User: The target is a response regulator transcription factor from Chloroflexota, and the binder is an 88-residue minibinder.

Target sequence: MEIRLLFATPDPESLDLLHSLLASALELTPLQITPAHAGTRGQLMKRVKERCDDVVVLDWNMAQAGTPALIQELLTENMELRIVCLLPYHYRQYRTQVWQAGACSSIPKEHMEQEWFSSILCVMHRAMQREARIRAHYTGAPSPKSDEPLCCAPPSTTEPAT

Starting design: EEVTLEITDDSITIKDGDETIVLEKDKDNPNIYKMTTPDGIKAQAHRKAKGGLRINVKDADGFPLLHFAEDLSDENSSGKLPSFIYIN

How does this design sit on the target?

Model: Mainly through strands 5 to 8. Binder Q44, N56 and K58 gather around target W99, while binder R54 hydrogen-bonds to the backbone of target M79, L81 and G102. The binder's F63 and P64, in a loop, cover the target helix around I120, and its last two strands reach target I134 and Y138. All structures and binding effects here are computed, not measured.

User: Take that as the working design. Rate binder mutations R54->I/N56->M: do they help, hurt or make no difference?

Model: They are predicted to hurt. Neither new side chain can form the original hydrogen bonds to the target backbone, a plausible cause, although the mutant cannot be placed reliably.

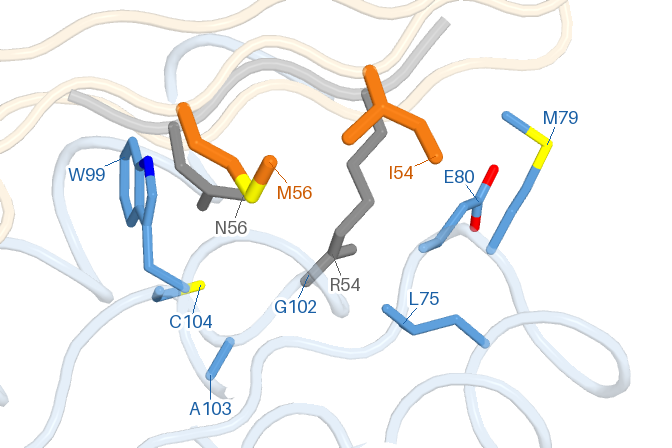
R54->I/N56->M near target M79, W99 and G102, with old side chains gray, new ones orange and target residues blue. In every panel, a dashed line is a polar contact in that particular model; the text counts only contacts that most of the models share.

User: Does P64->G gain or lose affinity against the working design?

Model: It loses predicted affinity. Binder P64 rests against target S105, I120 and M124. The mutant's position is uncertain, but glycine probably gives up that packing and loosens the loop.

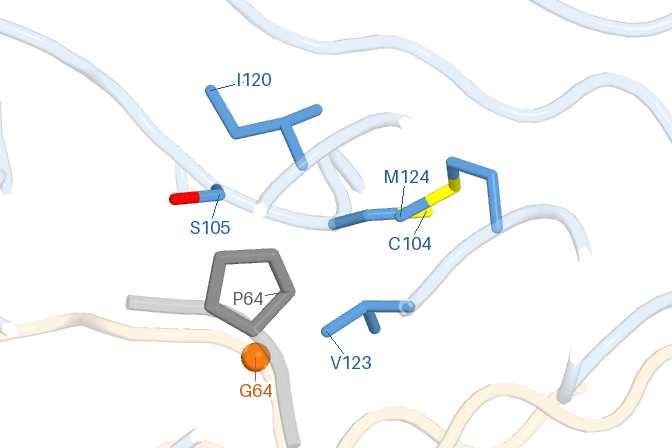
P64->G beside target S105, I120 and M124.

User: Does Q44->T/N56->V give better affinity?

Model: No, predicted affinity is far poorer, with no dependable binding geometry. Binder Q44 and N56 hydrogen-bond to the backbone of target W99 and G102, respectively. Threonine may be too short and valine has no polar group, though their effects cannot be separated.

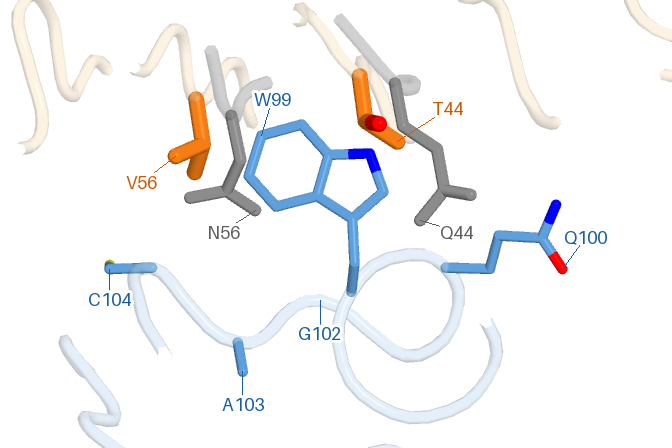
Q44->T/N56->V beside target W99, Q100 and G102.

User: Does A43->P make the binder less effective?

Model: Yes, far less effective in the prediction, which leaves the complex unresolved. Binder A43 only grazes target W99, so lost contact explains little. Proline lacks a backbone NH and probably disrupts strand 5.

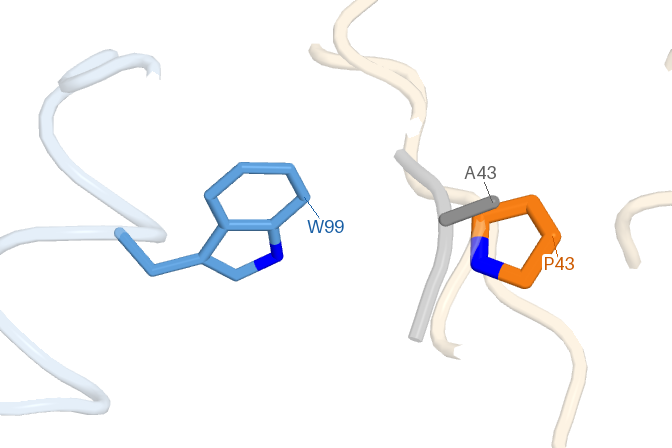
A43->P near target W99.

User: How would you rate N56->P/H67->V?

Model: It is predicted to hurt badly, and no trustworthy placement emerges. Proline may distort strand 6 while removing the bond to target G102. Valine may also fail to fill the space binder H67 occupies against target R82, C104 and A127.

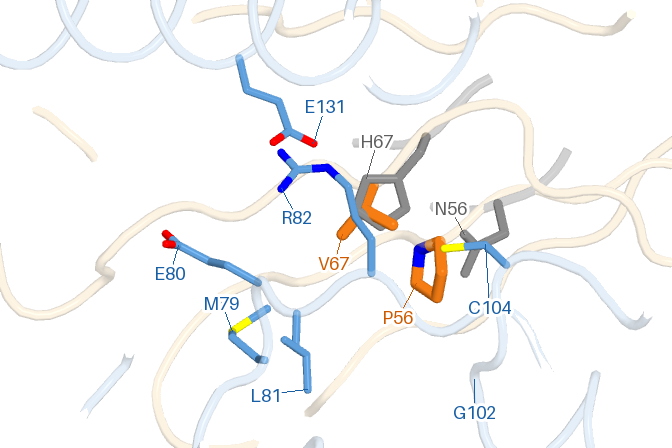
N56->P/H67->V laid onto the working design's pose, near target R82, G102 and C104.

User: Is affinity gained or lost with Q44->D/N56->K?

Model: Neither; computed affinity is roughly conserved. Binder D44 hydrogen-bonds to target W99, and binder K56 trades the bond to target G102 for bonds to the backbone of W99 and A103. These may offset the losses, including binder H46's bond to target Q100. The start remains the working design.

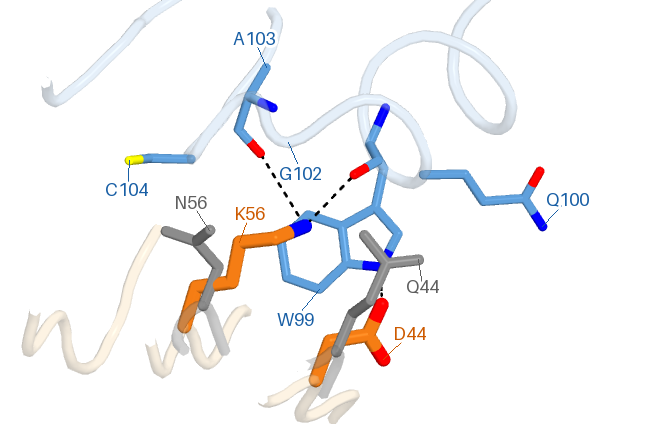
Q44->D/N56->K beside target W99, G102 and A103.

User: Does F68->I/Y86->H improve affinity?

Model: No, predicted affinity is about equal, so neither mutation is kept. Binder I68 only brushes target I134, where phenylalanine makes fuller contact, and binder H86 loses tyrosine's marginal touch there. Neither original side chain seems essential.

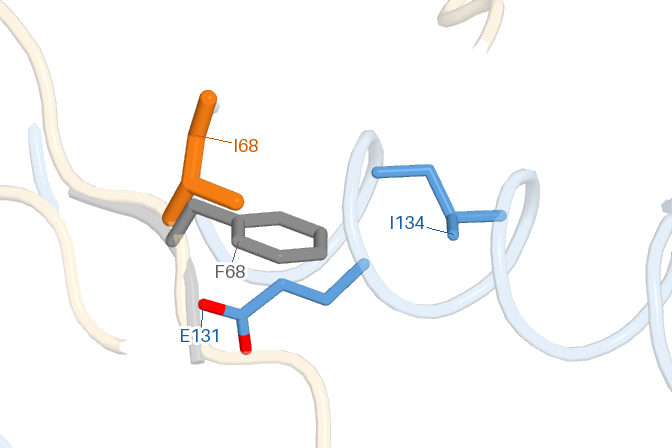
F68->I beside target E131 and I134.

User: Does E70->F make binding less effective?

Model: No, it is predicted to be far more effective. Binder E70 forms a salt bridge with target R135 but lies near the negative target E80. Phenylalanine instead lies against target I134 and R135. Relieving repulsion and adding nonpolar contact probably outweigh the lost bridge. This mutant becomes the working design.

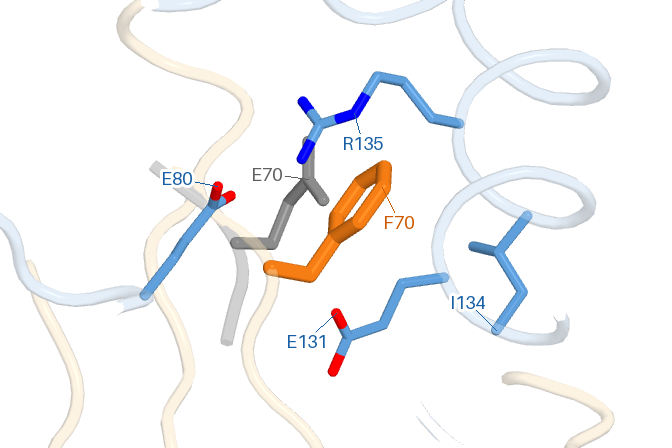
E70->F among target E80, I134 and R135.

User: Rate N56->H/K58->T: helpful, harmful or neutral?

Model: Neutral in the prediction, so it is not carried forward. Binder H56 hydrogen-bonds to the backbone of target W99 instead of G102, and binder T58 touches W99 as lysine does. Gains and losses elsewhere appear to balance.

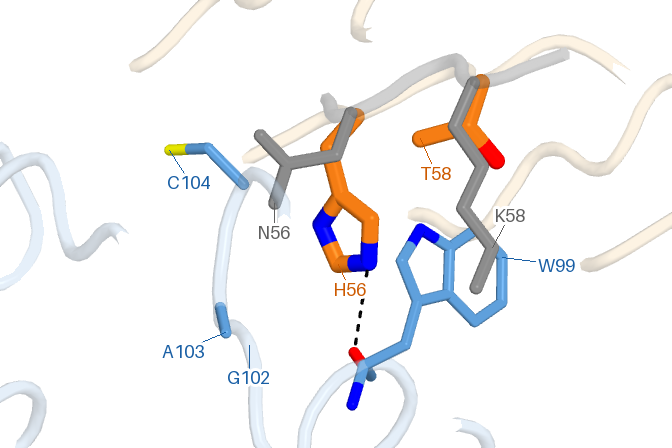
N56->H/K58->T beside target W99 and G102.

User: Does E75->S gain or lose affinity?

Model: Neither; modelled affinity holds and the working design stays. Binder E75 now has a salt bridge to target R135 and contacts T139, whereas serine merely skims T139. That bridge apparently adds little.

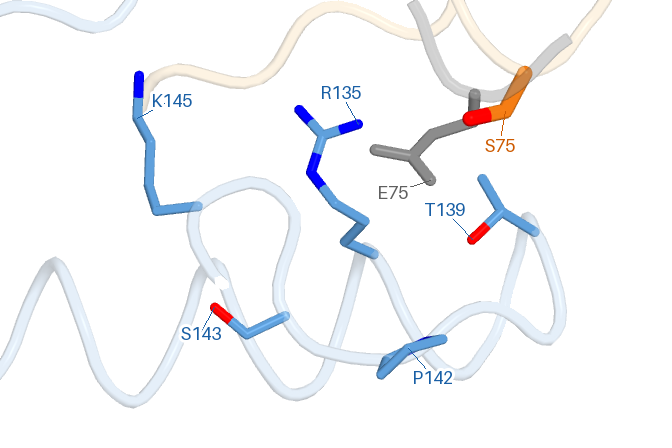
E75->S near target R135 and T139.

User: Does R54->G bind better than the working design?

Model: No, predicted affinity is far poorer, with no reliable arrangement of the complex. Glycine removes the side chain that touches target L75 and M79 and bonds to the backbone of M79, L81 and G102. This single mutation suggests binder R54 is an anchor, although glycine could also weaken the strand.

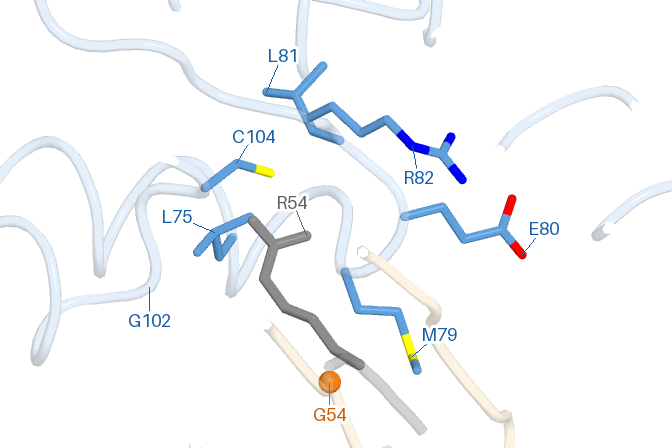
R54->G beside target L75, M79, L81 and G102.

User: Does F68->L/Y86->F render the binder less effective?

Model: No, it is predicted to be more effective, and both mutations join the working design. Binder L68 meets target R130, whereas phenylalanine meets E131 and I134. Binder F86 makes no lasting contact. Elsewhere, binder E1 gains a backbone hydrogen bond to target R130, and binder L72 reaches target I134. The binder may settle better along this helix, but neither mutation can take sole credit.

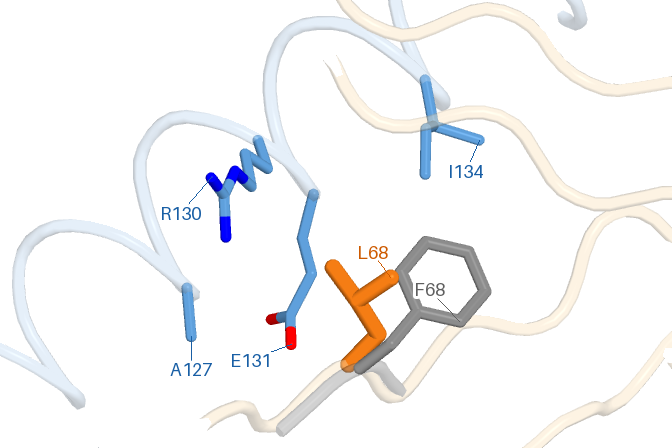
F68->L beside target R130, E131 and I134.

User: Does H46->R/D71->E help, hurt or do neither?

Model: It helps predicted binding and is carried forward. Binder R46, like histidine, hardly reaches target Q100. Binder E71 keeps aspartate's backbone bond to target E80 but loses its contact with M79, while binder F63 gains contact with target I120. These shifts do not clearly explain the improvement.

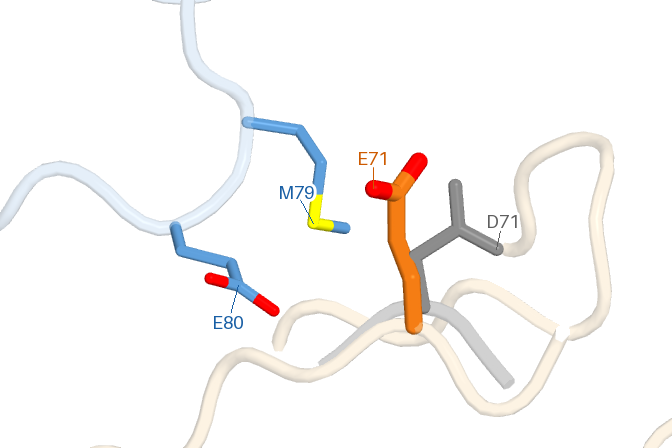
D71->E beside target M79 and E80.

User: Explain whether F63->I/L68->V gains or loses affinity.

Model: It is expected to lose affinity and is set aside. Binder F63 spans target W116, S119 and I120, but isoleucine reaches only W116. Binder V68 gives up leucine's contact with target R130. Either smaller side chain could be responsible.

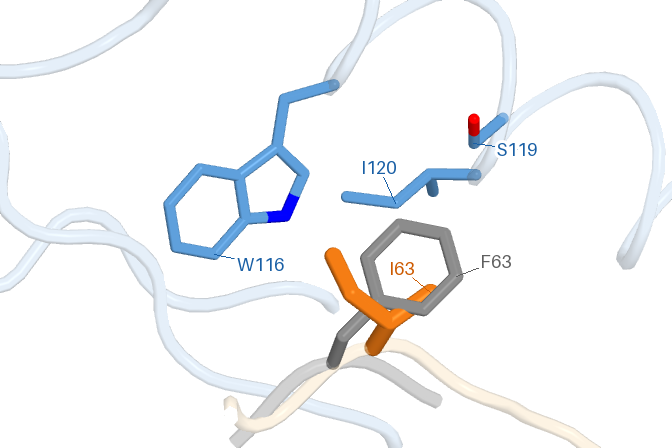
F63->I beside target W116, S119 and I120.

User: Does N56->K alone give better affinity?

Model: No, computed affinity is poorer, so asparagine stays. Lysine again bonds to the backbone of target W99 and A103 instead of G102. However, binder Q44 loses its bond to target Q100, and binder H67 loses contact with target M124 and A127. Since lysine is tolerated alongside binder D44 in the starting design, its cost probably depends on its surroundings.

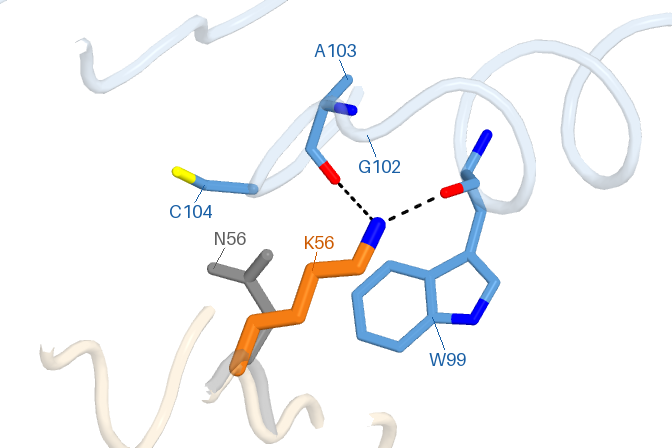
N56->K beside target W99, G102 and A103.

User: Which design comes out best overall?

Model: The one carrying H46->R/F68->L/E70->F/D71->E/Y86->F. It is predicted to bind far better than the start, with a confidently modelled interface.

Final design: EEVTLEITDDSITIKDGDETIVLEKDKDNPNIYKMTTPDGIKAQARRKAKGGLRINVKDADGFPLLHLAFELSDENSSGKLPSFIFIN

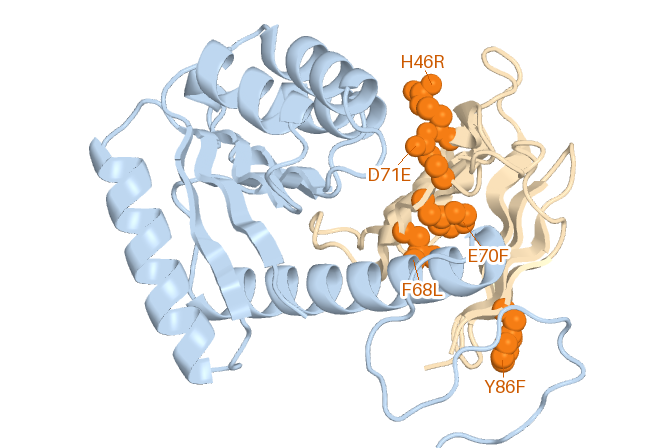
The final complex, with the target pale blue, the binder pale orange and side chains that differ from the start as orange spheres.

User: What does this target want from a binder?

Model: The predictions favor polar side chains that reach its exposed backbone: binder R54 for target M79, L81 and G102, and binder Q44 and N56 around target W99. Some other polar combinations near W99 are tolerated without improving anything.

Along the target helices, they favor close packing: binder F63 and P64 near target I120, binder H67 against target A127, and hydrophobic binder F70, I85 and I87 around target I134. Phenylalanine at binder position 70 brings the clearest gain. Binder L68 with F86, and R46 with E71, are supported only as pairs.

They argue against an acidic side chain at binder position 70 near target E80, proline in the contacting strands, glycine at binder 54 or 64, and shrinking binder 63 and 68 together.